Mutating a nanobody against an FHA domain protein from Butyrivibrio crossotus

The target was an FHA domain protein from Butyrivibrio crossotus, and the binder was a nanobody.

Target sequence: MDSESLNKRGYIEGIRGVYAGYIIELEQGEQLIIGSSGSEANLVIRSDNVSSMHCVITCNGIVGSYIVTDFSKEGTYLSDGTRLSYGNPAIVPANTIVYIGDIENAFKVR

Starting design: QVQLVESGGGLVQAGGSLRLSCAASGFTSRIINMYWYRQAPGKEREWVAAIATVGDIPEYADSVKGRFTISRDNAKNTVYLQMNSLKPEDTAVYYCYVFSGRSYWGQGTQVTVSA

Computed backbone of the complex, before any changes:
């Protein structure tokens, strides 16, 4: 296993909510789509505080960062207090916690 | 090697039933969400049903609610779609889908419902 292979994928850890304790792998170039409906999302959180298509996470495995784009009504928030601007991709460094709608749905981008 | 293999499709009269299976192999970690999609000729692929590993909670498209049931067998790493009261509009290729690092799609199984 080489370091270049490890740098080409991301890991999203469930901190709080239905996926607490789960590690979700994300290959470079792939989209993790988080939302309240399987019709829109490939990671489903059933909550009134989560939009059907809430946000999209991709990873930049070379530099160990993530791109998070909000598409929600309720908001996507970072641990530094930032509410992401709708539709605008944000560069999110590793070890940031991302909140989906409220504090009850939290993931750490590793 | 990760594989998703659908089976159970076929030709059936309207009002009949079919049970689809999707066998997942080569996954070393627990599958989080499993999905059924379908694609009719000349139409875009559409979502049909999902089941989350956490709580085994099913979700359905409005067009199939009350007629289709999604379920899992963790011991066999297999997801099922029980399709009852089939209509000609259900005619499509049915696909199993899983996201695990990337998207994985099965090859599909044909369901044809005759009037």
């Amino acid at each position: 296993m080489d370091s270049e292979s490890l740098n080409k994928r991301g890991y999203i850890e469930g901190i709080r909510g239905v996926y607490a304790g789960y590690i979700i792998e994300l290959e470079q170039g792939e989209q993790l789509i988080i939302g309240s409906s399987g019709s829109e999302a490939n990671l489903v959180i059933r909550s009134d505080n989560v939009s059907s298509m809430h946000c999209v996470i991709t990873c930049n495995g070379i530099v160990g960062s993530y791109i998070v784009t909000d598409f929600s009504k309720e908001g996507t928030y970072l641990s530094d207090g930032t509410r992401l601007s709708y539709g605008n991709p944000a560069i999110v460094p590793a070890n940031t916690i991302v909140y989906i709608g409220d504090i009850e749905n939290a993931f750490k981008v590793r | 090697q990760v594989q998703l293999v659908e089976s159970g499709g076929g030709l059936v009269q309207a009002g009949g039933s079919l049970r689809l299976s999707c066998a997942a192999s080569g996954f070393t970690s627990r599958i989080i969400n499993m999905y059924w999609y379908r694609q009719a000729p000349g139409k875009e692929r559409e979502w049909v049903a999902a089941i989350a590993t956490v709580g085994d909670i099913p979700e359905y498209a409005d067009s199939v609610k009350g007629r289709f049931t999604i379920s899992r067998d963790n011991a066999k790493n297999t997801v099922y779609l029980q399709m009852n009261s089939l209509k000609p509009e259900d005619t499509a290729v049915y696909y199993c889908y899983v996201f695990s690092g990337r998207s994985y799609w099965g090859q599909g199984t044909q369901v044809t419902v005759s009037a």

Numbering runs sequentially along each chain, without an antibody scheme. Every structure and binding outcome here was computed, and nothing was measured.

The starting nanobody sat across several strands and their neighboring loops. In CDR1, I32 rested against target Y19, Y22 and L43, N33 hydrogen-bonded to target Y19, and Y35 bonded to the backbone of target A41 and N42. Framework W47 covered target G38 and S39. CDR2 reached from target Y19 and Y22 to S37, G38 and R46. In CDR3, F99 lay against target L26, Q31, L32 and N42, while G101 paired backbone to backbone with target E25 and E27.

Each step mutated the reference, meaning the best design up to that point, and was compared with it.

Step 1. S103->H: a much worse binder by prediction. This CDR3 serine had only grazed target E30, and with histidine there the nanobody had no reliable pose. The ring may have been too bulky for a spot so near the target's loop, though the serine's faint contact gave little warning. S103 stayed.

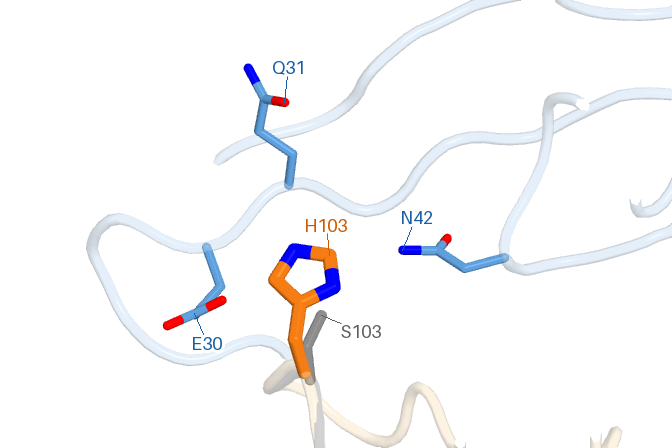
S103->H laid onto the earlier design's pose near target E30, Q31 and N42, with the old side chain gray, the new one orange and target residues blue. Each close-up shows one of several predicted models, with close polar atoms joined by dashes; the text counts only contacts that most of the models share.

Step 2. Carrying G55->D, the nanobody was probably a stronger binder than the reference. The CDR2 glycine had made no lasting contact, whereas aspartate just reached target V18 and R46. A negative charge near an arginine was a plausible benefit, although the contact was too light to prove it. This design became the reference.

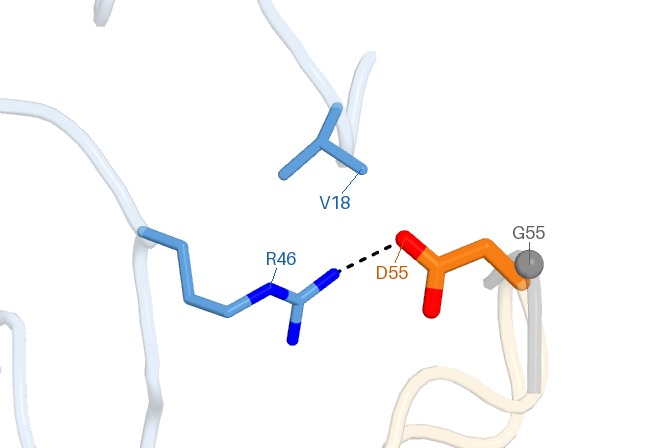
G55->D with target V18 and R46.

Step 3. The sequence containing G101->I was predicted to bind far more loosely. Glycine had brought the CDR3 backbone close enough to hydrogen-bond with the strand carrying target E25 and E27. With isoleucine, no dependable pose emerged. A branched side chain takes up room and restricts backbone angles, and either could have spoiled that close approach. The mutation was dropped.

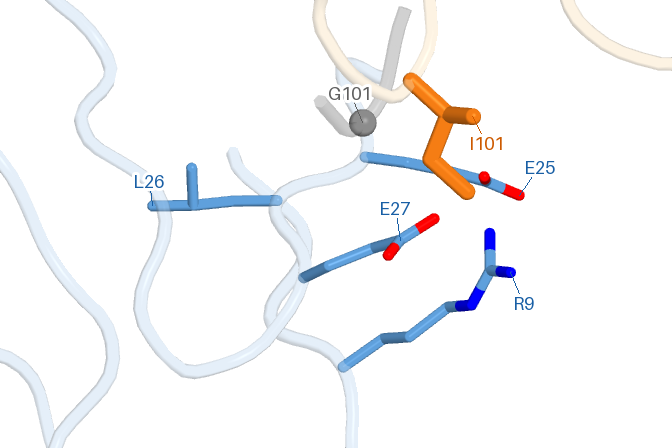
G101->I laid onto the earlier design's pose, with target R9, E25, L26 and E27.

Step 4. For S29->H + D55->M, the predicted binding outlook was strongly negative. In CDR1, histidine still leaned on target E25 but lacked the serine's hydrogen bond to it. In CDR2, methionine gave up the aspartate's charge and its light contacts with target V18 and R46. Neither mutation was tested alone, so the blame could not be divided, and both were discarded.

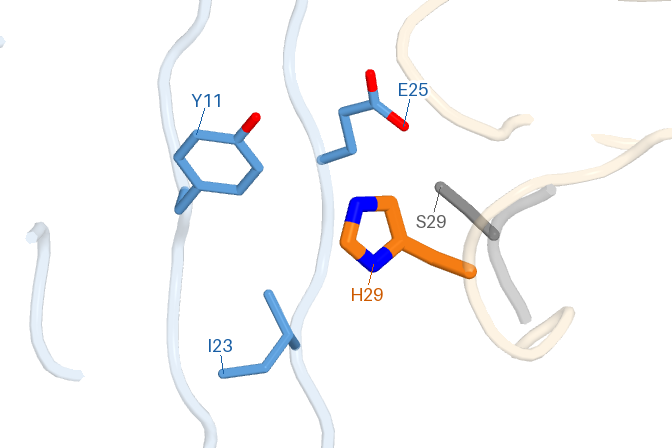
S29->H with target Y11, I23 and E25.

Step 5. F99->Q: a far worse predicted binder. The CDR3 phenylalanine had covered target L26, Q31, L32 and N42, and the glutamine variant could not be placed with confidence. A flexible, polar amide was probably a poor substitute for a flat, nonpolar ring against two leucines. F99 was retained.

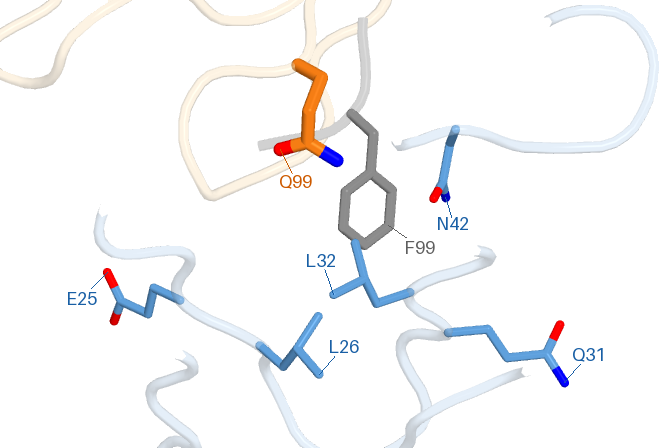
F99->Q with target E25, L26, Q31, L32 and N42.

Step 6. With G101->N, the nanobody was probably much weaker than the reference. Asparagine kept the backbone pairing with target E25 and added bonds to target E25 and Y22, but the pairing with target E27 disappeared and the pose shifted. Binder R30 picked up contacts around target V18, Y19 and Y22, while binder Y35 let go of target N42 and binder S29 lost its bond to target E25. The new bonds apparently did not make up for the displacement, so glycine stayed.

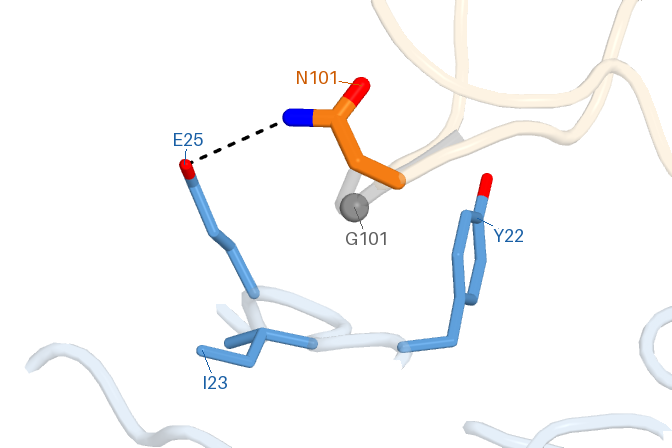
G101->N with target Y22, I23 and E25, the old binder laid onto the new pose.

Step 7. The I57->S sequence was expected to bind about as tightly as the reference. Isoleucine in CDR2 had rested against target R46. Serine kept that contact and added a hydrogen bond, and the backbone of binder P58 also bonded to the arginine. Polar contacts may simply have offset the smaller nonpolar surface. The reference kept I57.

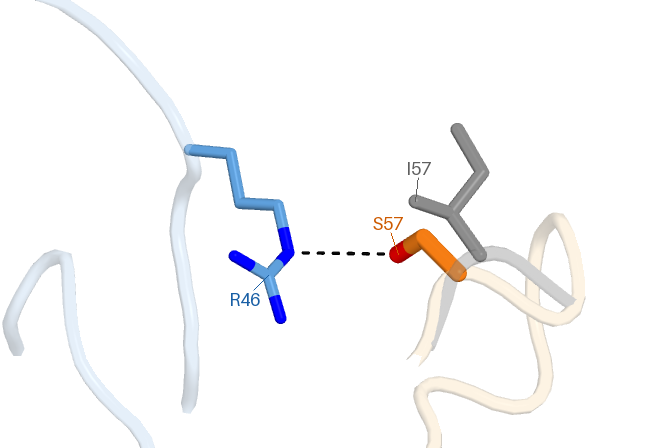
I57->S with target R46.

Step 8. The computed outlook for F99->Y was negative. Tyrosine still touched target L32 and N42 and made a hydrogen bond to the backbone of target E25. However, it lost target L26 and Q31, and binder G101 lost its own backbone bond to target E25. The added hydroxyl seemed to draw the ring off part of its patch and compete with an existing bond. It was not kept.

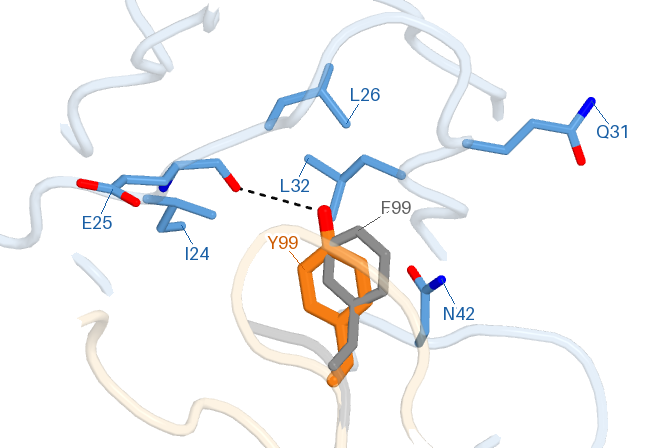
F99->Y with target I24, E25, L26, Q31, L32 and N42.

Step 9. E59->Y: a much worse binder in the model. The CDR2 glutamate had hydrogen-bonded to target S37 and the backbone of target G38. Tyrosine lay against target V44 and R46 instead. Binder N33 gained a bond to the backbone of target N42 and binder V54 reached target Y19, but these evidently fell short. The target's serine and glycine loop probably suited a carboxylate better than a ring, and E59 remained.

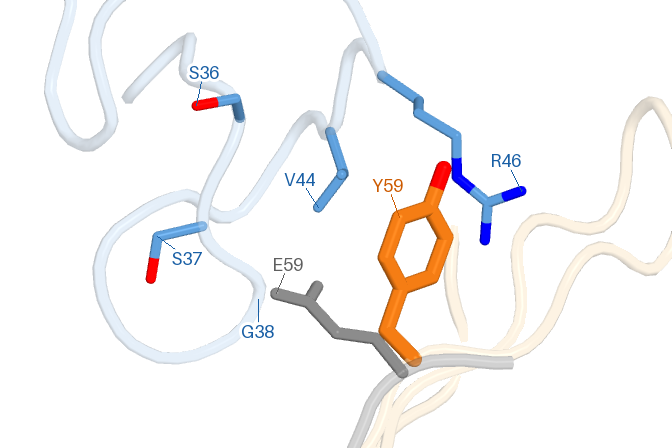
E59->Y with target S36, S37, G38, V44 and R46.

Step 10. Carrying F99->M, the design was probably a far weaker binder than the reference. Of the phenylalanine's partners, methionine kept only target N42, so being hydrophobic was apparently not enough. Binder G101 lost its backbone bond to target E27, and binder R102 came close to the like charge of target R9. A salt bridge formed between binder E59 and target R46, but the variant was still rejected.

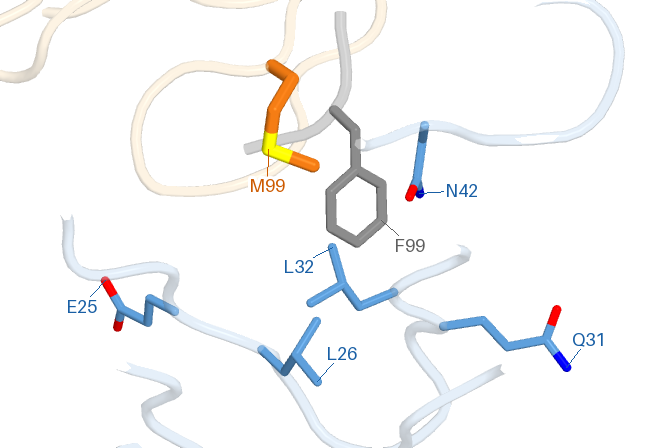
F99->M with target E25, L26, Q31, L32 and N42.

Step 11. The sequence with Y104->F was predicted to bind with essentially unchanged tightness. This CDR3 tyrosine had only brushed target E27, and phenylalanine made no persistent contact. The hydroxyl probably contributed little at the rim of the interface. The reference did not change.

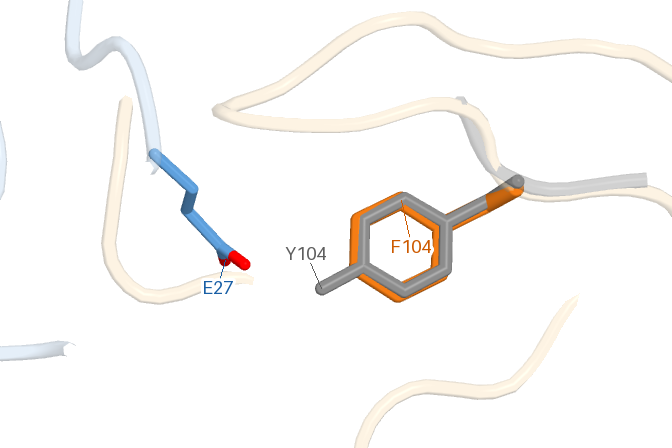
Y104->F with target E27.

Step 12. For G101->K, the modelled outlook was strongly negative. Lysine formed a salt bridge with target E25 and kept the backbone bond to it, but the bond to target E27 vanished. The pose shifted, and binder Y35 lost its contact with target G38 and its bond to target N42, although binder A50 and E59 found new contacts. Branched, polar and charged replacements had now all fared badly, suggesting that the lack of a side chain was what mattered. G101 stayed.

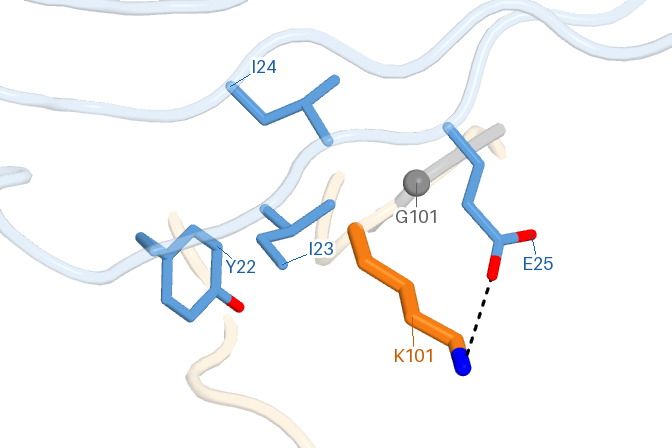
G101->K with target Y22, I23, I24 and E25, the old binder laid onto the new pose.

Step 13. E59->S + S103->K: a far worse binder by prediction. No trustworthy pose was found. The first mutation shortened the side chain that had bonded to target S37 and G38, and the second put a long, positive one beside target E30. Both positions had already reacted badly to other residues, so either could have been responsible. Neither was carried forward.

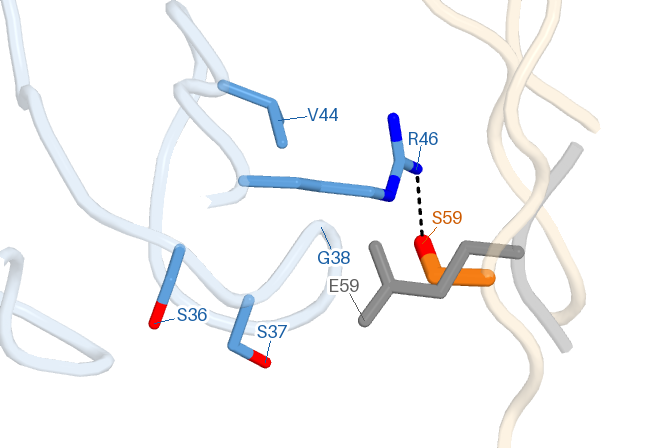
E59->S with target S36, S37, G38, V44 and R46.

Step 14. With S29->F + G101->N, the nanobody was probably a much weaker binder than the reference. Phenylalanine lay against target Y22, whereas serine had bonded to target E25. Asparagine again paired with the backbone of target E25 but not E27. The pose moved, taking binder Y35 and W47 off target G38. G101->N had done similar damage alone, so the new aromatic contact evidently did not rescue it. Both were dropped.

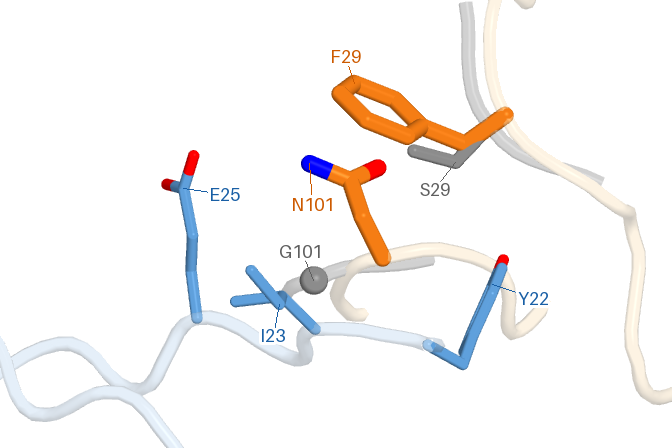
S29->F + G101->N with target Y22, I23 and E25, the old binder laid onto the new pose.

Step 15. The sequence containing F99->L + G101->K was expected to bind far more loosely. Leucine touched target L43 instead of the phenylalanine's patch. Lysine repeated its salt bridge with target E25, again without the backbone bond to target E27, and binder R102 sat near the positive target R9. Since G101->K was already very harmful alone, leucine's own effect remained uncertain. The reference stood.

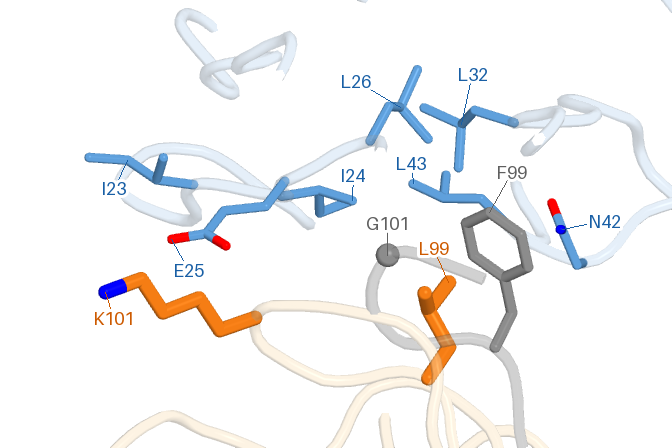
F99->L + G101->K with target I23, I24, E25, L26, L32, N42 and L43.

Step 16. The predicted outlook for D55->N + Y97->Q was about neutral. Asparagine still skimmed target V18 but no longer R46, and glutamine lost the CDR3 tyrosine's faint contact with target N42. Elsewhere, binder E59 gained a salt bridge with target R46, while binder F99 slipped off target L26 and Q31. Gains and losses may have cancelled, but the tie cautioned against calling the charge at position 55 essential. D55 and Y97 were retained.

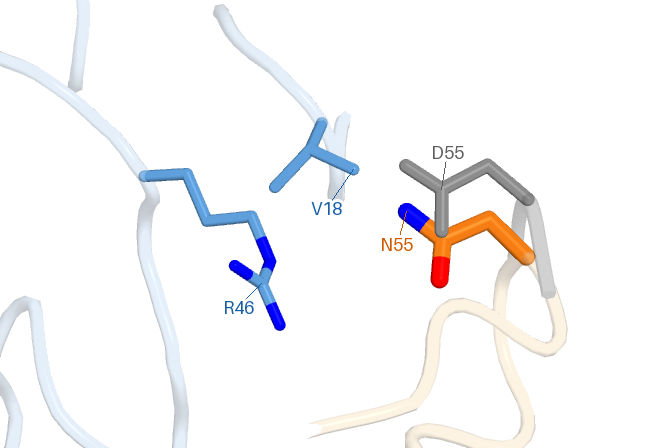
D55->N with target V18 and R46.

Step 17. S29->E: a better predicted binder. Serine had hydrogen-bonded to target E25, whereas glutamate, which shares that residue's charge, made no stable contact. Binder I32 traded target Y19 for L43, binder V54 gained target Y19, and binder E59 formed a salt bridge with target R46. Binder Y35 lost its contact with target G38 and its bond to target N42. A small resettling may have helped, but similar gains had appeared in weaker variants, so the contacts did not really explain the result. This became the reference.

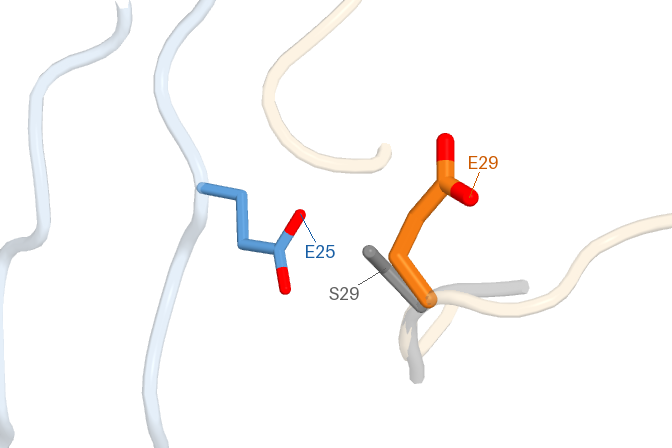
S29->E with target E25.

Step 18. Carrying N33->S + F99->W, the nanobody was probably a stronger binder than the reference. In CDR1, serine kept the hydrogen bond that asparagine was by then making to the backbone of target N42. Phenylalanine had been touching only target L32 and N42. Tryptophan covered those along with target I24 and L26, and hydrogen-bonded to target E30. A broad ring with an NH donor suited a nonpolar patch edged by an acid, although neither mutation was isolated and the credit belonged to the pair. Both entered the reference.

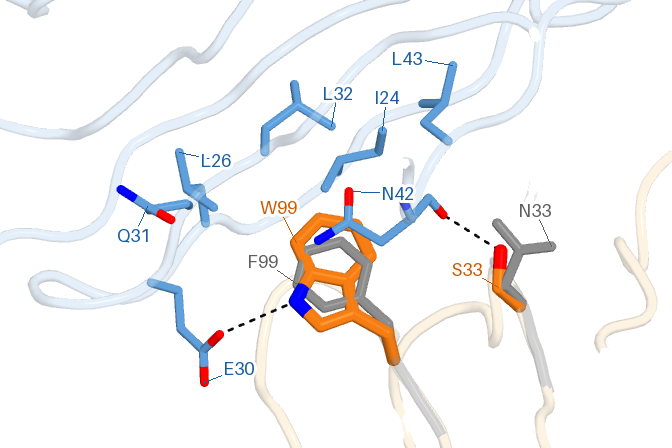
N33->S + F99->W with target I24, L26, E30, Q31, L32, N42 and L43.

Step 19. The sequence containing S33->R was predicted to bind more loosely. Arginine leaned on target N42 and bonded to the backbone of target G38, replacing serine's bond to the backbone of target N42. Binder E29 and E59 gained contacts, but binder I32 lost target L43, binder Y35 lost its bond to target A41, and binder A50 left target G38. The long side chain probably crowded its neighbors, and S33 was kept.

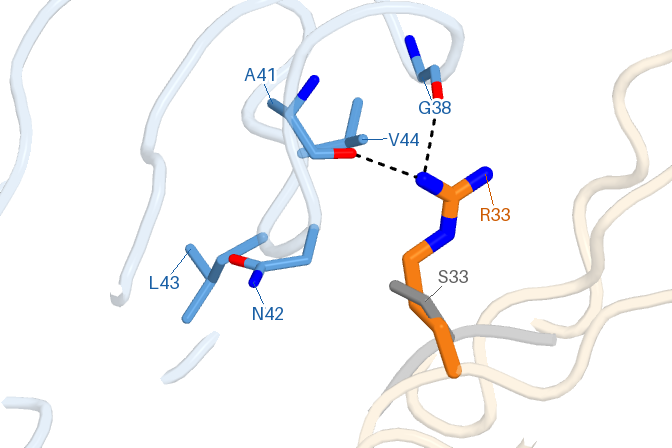
S33->R with target G38, A41, N42, L43 and V44.

The best design overall came from step 18 and carried S29->E + N33->S + G55->D + F99->W. It was predicted to bind far better than the starting nanobody, with a confidently modelled interface.

Final design: QVQLVESGGGLVQAGGSLRLSCAASGFTERIISMYWYRQAPGKEREWVAAIATVDDIPEYADSVKGRFTISRDNAKNTVYLQMNSLKPEDTAVYYCYVWSGRSYWGQGTQVTVSA

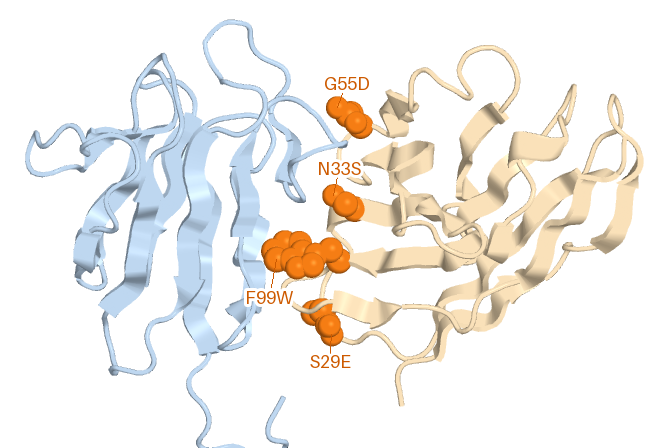
The whole final complex, with the target pale blue, the binder pale orange and the side chains that differ from the start as orange spheres.

So what did this target want? In CDR3, the predictions favored a large aromatic residue at 99 spread over target I24, L26, L32 and N42, with tryptophan in the best design. They also favored glycine at 101, pairing with the backbone of target E27, and a small serine at 103, which ended up hydrogen-bonding to target E30.

In CDR2, they favored glutamate at 59, reaching target S37, G38 and R46, and aspartate over glycine at 55, where it finally formed a second salt bridge to target R46. In CDR1, they favored a short polar residue at 33 bonding to the backbone of target N42, and glutamate at 29 for unclear reasons. Binder I32 and V54 supplied nonpolar contact around target Y22, while binder Y35 and W47 held the loop from target G38 to A41, though those four were never varied. Positions 57 and 104 tolerated the replacements tried.

The predictions disfavored every side chain tried at 101, glutamine, methionine or tyrosine at 99, histidine at 103, tyrosine at 59 and arginine at 33. A new hydrogen bond or salt bridge generally did not pay off when it displaced the contacts around it.